# Substitutions in a minibinder against a RimJ/RimL N-acetyltransferase

The target was a RimJ/RimL family protein N-acetyltransferase from Bacteroidota, possibly a single domain of it.

Target sequence: MITLQPFEEEDFQRLISWLDNEELLVQFGGPLFSFPLTSAQLQNYKNDKSRLSFKVISLPDQEVIGHAELFPSDEEKTIKICRVLIGAETKRGQGSGQQVINELLKISFLQLGKEKVELNVYDWNTNAIKCYEKAGFILNANKTSQMVIKGNTWTAVNMSIDKQHWI

Starting binder sequence: MSKVSKQRLERFKKMSIEEQEAEIKYYEKLLERPIKSGQSDVDDAKAMLEVLEIMRELYEEAKKRQ

Predicted structure:
């Protein structure tokens, strides 16, 4: 069981410790950050008023185990899940990702008044797609994008859930 | 473009041609490896690829001036 709380300055050093090499930092935030990650960079990240960032707390031990973000979509009353990180290695693979998604949906629909939540996922990642489908997301096959890196093509698809179909 | 991305590109412009080529190859690896593992956020990967394509354009322009 997990809960989400706002990401605050007290959380900066912990996140820096999880993102301790450049590959992990690029994986987490792409071009938003420059390695090494610093408190000044995280202050700028937190101060973006369009972003809602959260720490992930394991309730049994009250340990902070991860990070998550909601970022506005261009579509009205729609918000995007991004930058989900489980930093505590012992918590990975224990369904924490599914629980983070469920909590983000509660925040989006019940606290923020959003009508749709969306995310993007690589089409080859069938385990992640199944995880999102269990939370009620549907795959939007007509919303795909492609990236070409060193001649290799990577395809991503959009998934979304409307509030009216959320339980 | 973010302030961080602008600073990254300004540093890139100051590199030698050989350093620019190495930097591009380095970021190609850093971008592709997490995608293969499924751990990279799609939107962040796309944003980084956009920065990388600007680097490639700058590199080609710098080569023409040699």
């Amino acid at each position: 069981m997990i809960t989400l709380q706002p990401f605050e300055e007290e959380d900066f050093q912990r996140l820096i410790s999880w993102l301790d090499n450049e590959e992990l930092l690029v994986q987490f935030g792409g071009p938003l950050f420059s390695f090494p990650l610093t408190s000044a960079q995280l202050q700028n990240y937190k101060n973006d008023k369009s972003r809602l960032s959260f720490k992930v707390i394991s309730l049994p031990d009250q340990e902070v185990i991860g990070h998550a973000e909601l970022f506005p979509s261009d579509e009205e009353k729609t918000i995007k899940i991004c930058r989900v990180l489980i930093g505590a290695e012992t918590k990975r693979g224990q369904g924490s990702g599914q629980q983070v998604i469920n909590e983000l949906l509660k925040i989006s629909f019940l606290q923020l008044g959003k009508e749709k939540v969306e995310l993007n996922v690589y089409d080859w990642n069938t385990n992640a797609i199944k995880c999102y489908e269990k939370a009620g997301f549907i795959l939007n096959a007509n919303k795909t994008s492609q990236m070409v890196i060193k001649g290799n093509t990577w395809t991503a698809v959009n998934m979304s859930i409307d509030k009216q179909h959320w339980i | 473009m973010s302030k961080v991305s602008k600073q990254r590109l300004e540093r890139f412009k100051k590199m030698s041609i050989e350093e620019q080529e190495a930097e591009i190859k380095y970021y190609e690896k850093l971008l592709e490896r997490p995608i293969k593992s499924g751990q990279s956020d799609v939107d962040d990967a796309k944003a980084m690829l956009e920065v990388l394509e600007i680097m490639r354009e700058l590199y080609e322009e710098a080569k023409k001036r040699q």

All structures and outcomes here were predicted by computation, and none was measured.

## Trial 1: K36L

K36, in the binder's second helix, lay against target W154 and was replaced by leucine. Per the model, K36L probably impaired recognition of the target, and the starting design remained the incumbent. The leucine faced target L24, Q27 and F28 instead, while binder L31 lost target I149. These new contacts apparently did not make up for those surrendered.

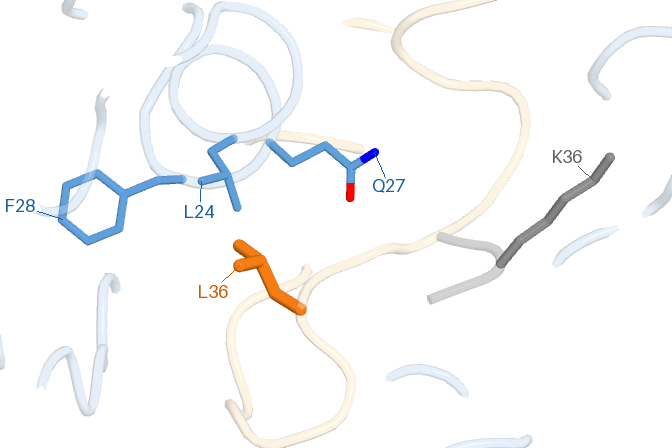
K36L near target L24, Q27 and F28, with the old binder overlaid on the new pose, the old side chain gray, the new one orange and target residues blue. Here and below, any dashes link polar atoms that lie close in one sampled model; only those that persist from model to model count as bonds in the text.

## Trial 2: I35V and K36N

Binder I35 rested on target Y122 and W154, and K36 on W154. The predicted grip of the I35V/K36N variant loosened, and both substitutions were dropped. The valine moved to target E23, L24 and Q27, and the asparagine only grazed W124. Leaving the Y122 and W154 rings probably hurt, though the two effects could not be separated.

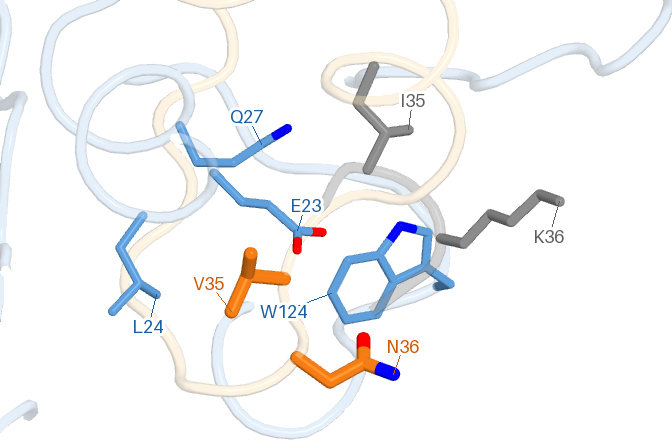
I35V and K36N near target E23, L24, Q27 and W124, with the old binder overlaid on the new pose.

## Trial 3: I35L

Binder I35, on target Y122 and W154, was exchanged for its isomer leucine. The modelled interaction lost much strength against the incumbent, which stayed. Leucine kept Y122 but traded W154 for W124. Since valine had also left W154, isoleucine's combination of length and early branching may have suited this site.

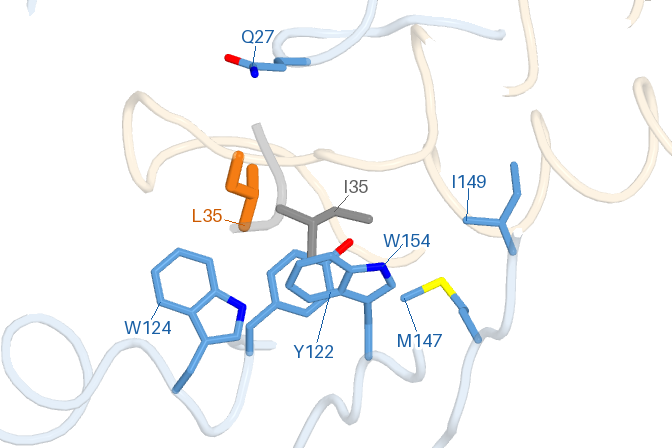
I35L with target Y122, W124 and W154.

## Trial 4: Q39Y

Q39, in the loop between the binder's second and third helices, touched target Q27. The binder bearing Q39Y was predicted to stick less well than the incumbent and was discarded. The tyrosine reached target L24, L85 and R92, hydrogen-bonding to the last, but binder E32 lost its hydrogen bond to target N152. The cost may have come from rearrangement around the ring more than from tyrosine itself.

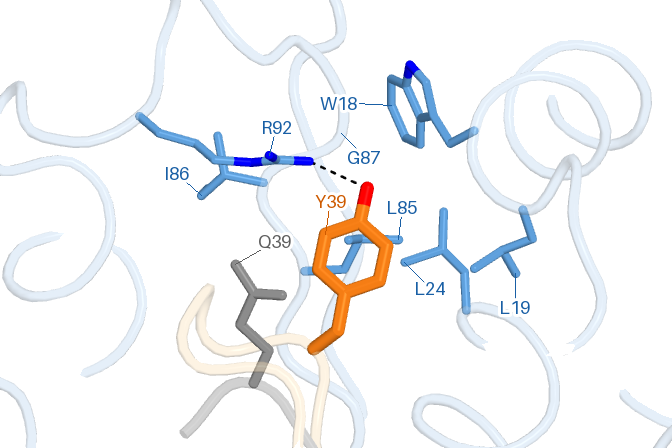
Q39Y with target L24, L85 and R92.

## Trial 5: A45V and L49N

A45 and L49, a turn apart in the binder's third helix, both touched target M147. With A45V and L49N present, the binder's hold was expected to tighten, and this variant became the incumbent. The valine kept M147 and added target Q27. The asparagine lay against target I149 and hydrogen-bonded to the backbone of V148. Fuller packing and an amide paired with a strand's backbone were both plausible contributors, but neither was tested alone.

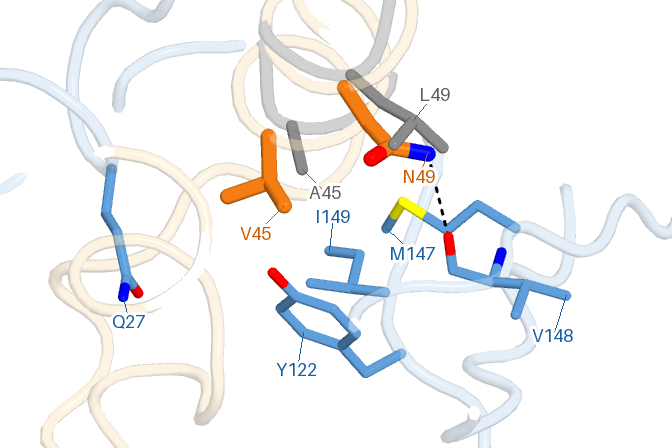
A45V and L49N with target Q27, M147, V148 and I149.

## Trial 6: S5F and V45W

S5, in the binder's first helix, hydrogen-bonded to the backbone of target P31, while V45 touched target Q27 and M147. Per the model, S5F with V45W probably impaired recognition severely, and neither was kept. The phenylalanine met target P31 and L32. The tryptophan spread across target V26, G30, P31, M147 and W154 and hydrogen-bonded to Y122. However, the pose shifted, and binder R8 and Y26 lost their hydrogen bonds to target F33 and E22. The added bulk may have forced the binder out of position.

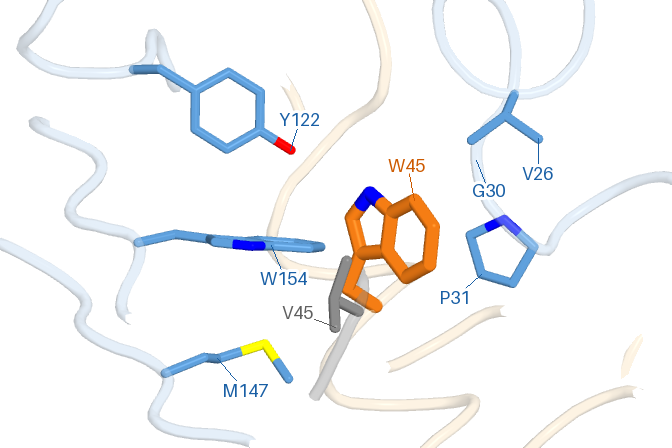
V45W among target V26, P31, Y122, M147 and W154, with the old binder overlaid on the new pose.

## Trial 7: S2F

S2, near the binder's amino terminus, only brushed target P31. The computed grip of the S2F variant loosened, so serine stayed. The ring settled on target P31 and L32, but binder S5 lost its hydrogen bond to P31. Packing from a potentially mobile chain end perhaps offered too little in exchange.

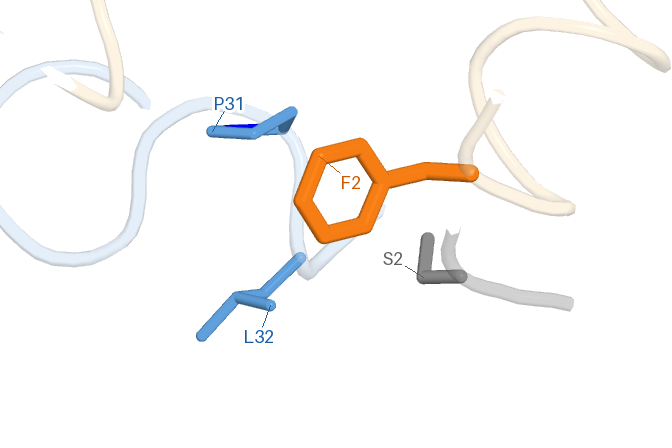
S2F with target P31 and L32.

## Trial 8: D41L

Binder loop residue D41 lay against target R83, hydrogen-bonded to its backbone, and formed a backbone-to-backbone bond with target Q27. The interaction made by the D41L variant was predicted to be far weaker than the incumbent's, and it was rejected. Leucine scarcely reached R83, and binder S40 lost its contacts with Q27. A side chain unable to hydrogen-bond probably left the loop poorly anchored.

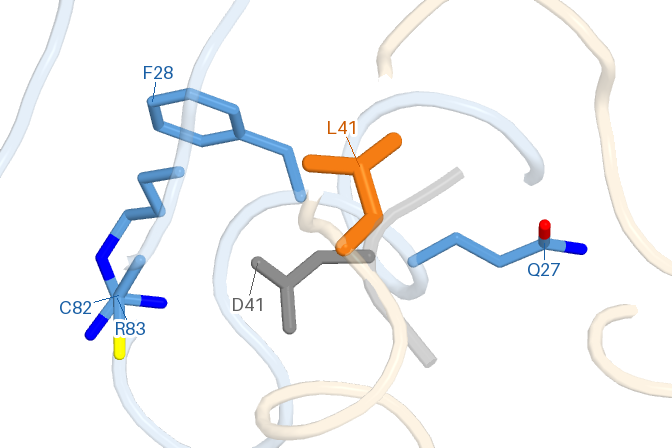
D41L with target Q27 and R83.

## Trial 9: Q39E and S40P

In the incumbent, binder Q39 touched target L24, L85 and R92, and S40 hydrogen-bonded to target Q27 and Y122. The binder bearing Q39E and S40P was modelled as sticking much less well, and both were discarded. The glutamate bonded to target Y132. The proline contacted target Q27, Y122 and W124 without serine's hydrogen bonds. Those lost bonds, a stiffer loop or the new charge could each have contributed.

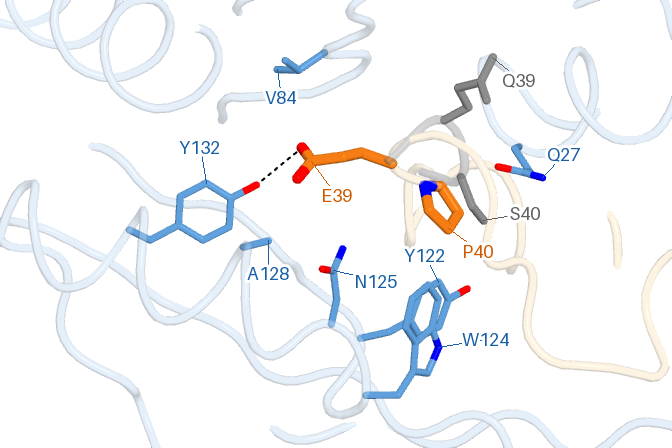
Q39E and S40P with target Q27, Y122, W124 and Y132.

## Trial 10: L31F

L31, in the binder's second helix, spanned target V26 and I149. With L31F present, the predicted hold loosened sharply, and leucine was retained. Phenylalanine kept only I149, and the backbones of binder L30 and R33 lost their hydrogen bonds to target Q27. The rigid ring probably fitted poorly and displaced its neighbors.

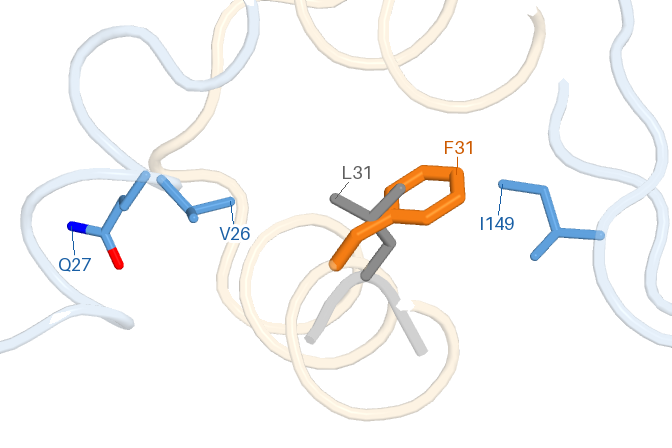
L31F with target V26, Q27 and I149.

## Trial 11: P34V and V42P

Binder P34, in the second helix, touched target Y122, W124 and W154. V42, at the start of the third, sat on target N120, V121, Y122 and A156. Per the model, P34V with V42P probably enhanced recognition, and the pair entered the incumbent. The valine lay on target V26 and Q27, the proline kept all four of its predecessor's partners, and binder E32 regained its bond to target N152. Proline suits the first turn of a helix but strains later turns, so either substitution may have helped the backbone.

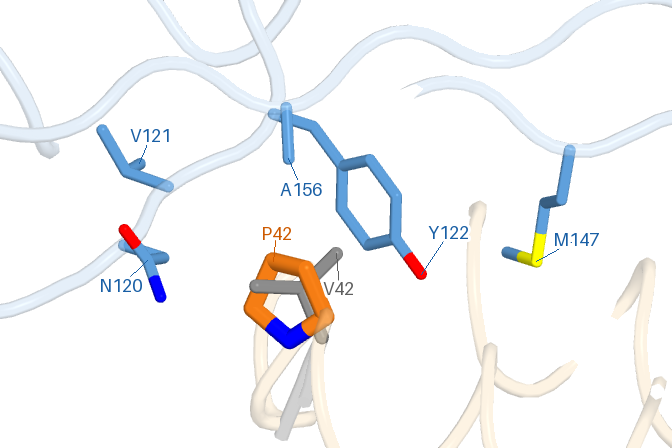
V42P with target N120, V121, Y122 and A156.

## Trial 12: M48F

M48, in the binder's third helix, touched only target P31 in the incumbent. The predicted grip of the M48F variant tightened, and it became the incumbent. The ring covered target V26, G30 and P31, and binder R11 gained a hydrogen bond to target S34. Glycine leaves its backbone exposed and proline packs well against aromatic rings, which probably made this patch a good seat for phenylalanine.

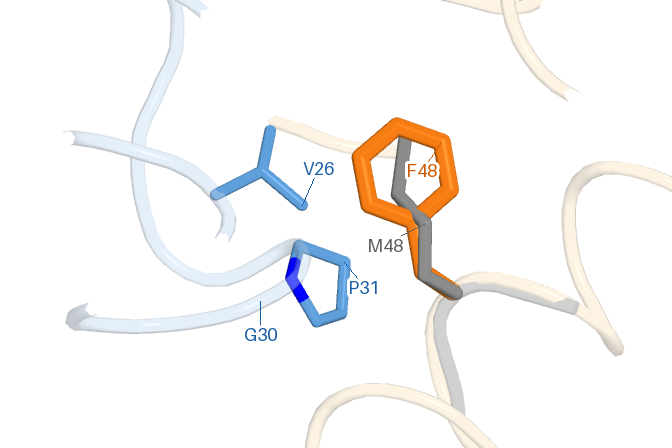
M48F with target V26, G30 and P31.

## Trial 13: G38Y and F48E

The backbone of binder loop residue G38 hydrogen-bonded to target N125, while F48 covered target V26, G30 and P31. The modelled interaction of the G38Y/F48E variant lost strength against the incumbent, which stayed. The tyrosine contacted target W124 and N125 without that bond, and the glutamate kept only V26. Either a charge on a nonpolar patch or the loss of glycine's flexibility could have been responsible.

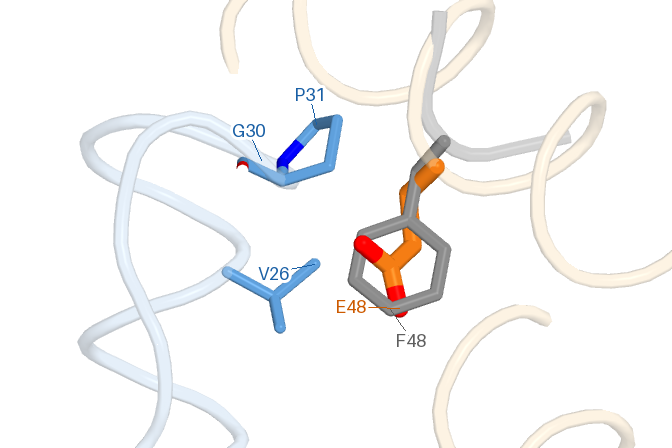
F48E with target V26, G30 and P31.

## Trial 14: Q39Y

Binder Q39, once again touching target Q27, was changed to tyrosine in this later background. The variant was predicted to stick about as well as the incumbent and was not adopted. Tyrosine simply took over the Q27 contact, leaving the other contacts unchanged. The contrast with trial 4 suggested that its effect depended on how the surrounding binder was seated.

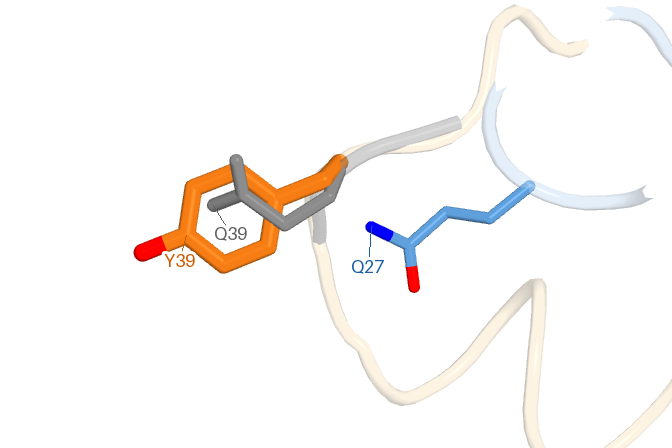
Q39Y with target Q27.

## Trial 15: L30N and F48D

Binder L30, in the second helix, lay on target E22, E23 and V26, and F48 on target V26, G30 and P31. With L30N and F48D present, the hold was expected to loosen greatly, and neither was kept. The asparagine only skimmed leucine's former partners, the aspartate lost V26, and binder Y27 lost its bond to target E22. Two short polar side chains probably left this surface poorly covered.

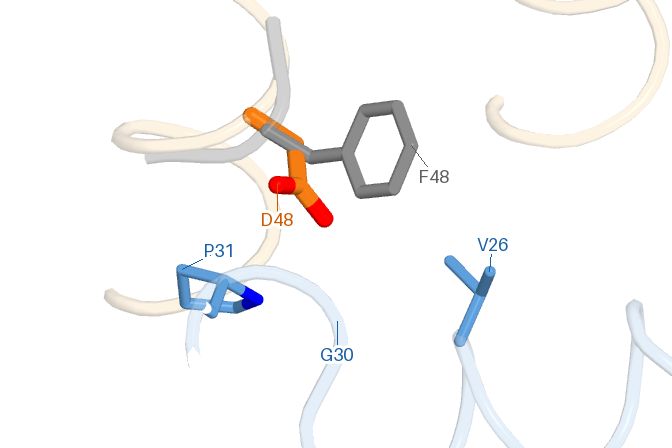
F48D with target V26, G30 and P31.

## Trial 16: P42K and F48L

Binder P42 rested on target N120, V121, Y122 and A156, and F48 on target V26, G30 and P31. Per the model, P42K with F48L probably impaired recognition severely, and the incumbent stood. The variant could not be placed on the target reliably, so no contacts explained the result and neither substitution could be singled out.

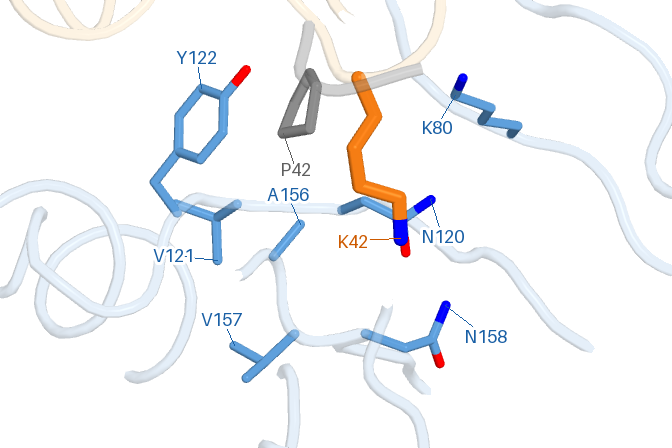
P42K near target N120, V121, Y122 and A156, with the variant overlaid on the earlier design's pose.

## The final design

The best design came from trial 12 and carried P34V, V42P, A45V, M48F and L49N. Its interface was modelled with confidence, and it was predicted to bind far better than the starting design.

Final binder sequence: MSKVSKQRLERFKKMSIEEQEAEIKYYEKLLERVIKSGQSDPDDVKAFNEVLEIMRELYEEAKKRQ

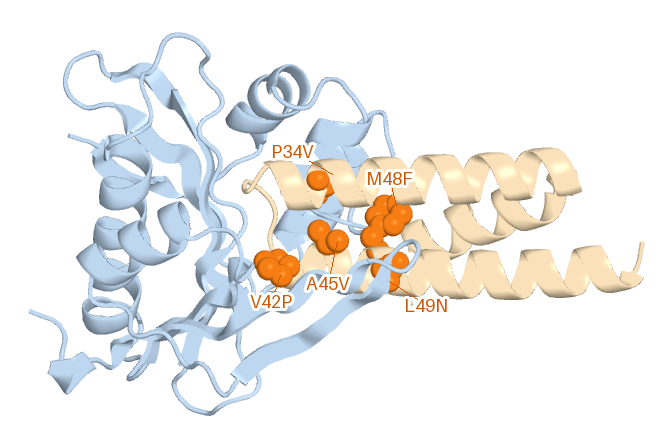
The final complex, with the target pale blue, the binder pale orange and the side chains that differ from the start as orange spheres.

## What the predictions favored

The predictions favored nonpolar side chains of well-matched shape. Phenylalanine at binder position 48, over target V26, G30 and P31, was the only gain traced to a single substitution. Isoleucine at 35 suited target Y122 and W154, and leucine at 31 suited target I149. Valine at 34 with proline at 42 was favored as a pair, as was valine at 45 with asparagine at 49, beside target M147 and V148.

Polar binder residues supplied the anchors. Aspartates at 41 and 43 paired with target K80, and D44 with target R83. Binder E32 paired with target K150, R33 with target E23, and Y26 and Y27 hydrogen-bonded to target E22. Of these, only position 41 was tested.

The predictions disfavored leucine at binder positions 35, 36 and 41 and phenylalanine at 2 and 31, while tyrosine at 39 was neutral at best. Acidic residues at 48, tryptophan at 45, proline at 40 and lysine at 42 also warranted caution, although each was tried only alongside another substitution. Above all, the predictions argued against adding bulk that unseated existing packing and hydrogen bonds.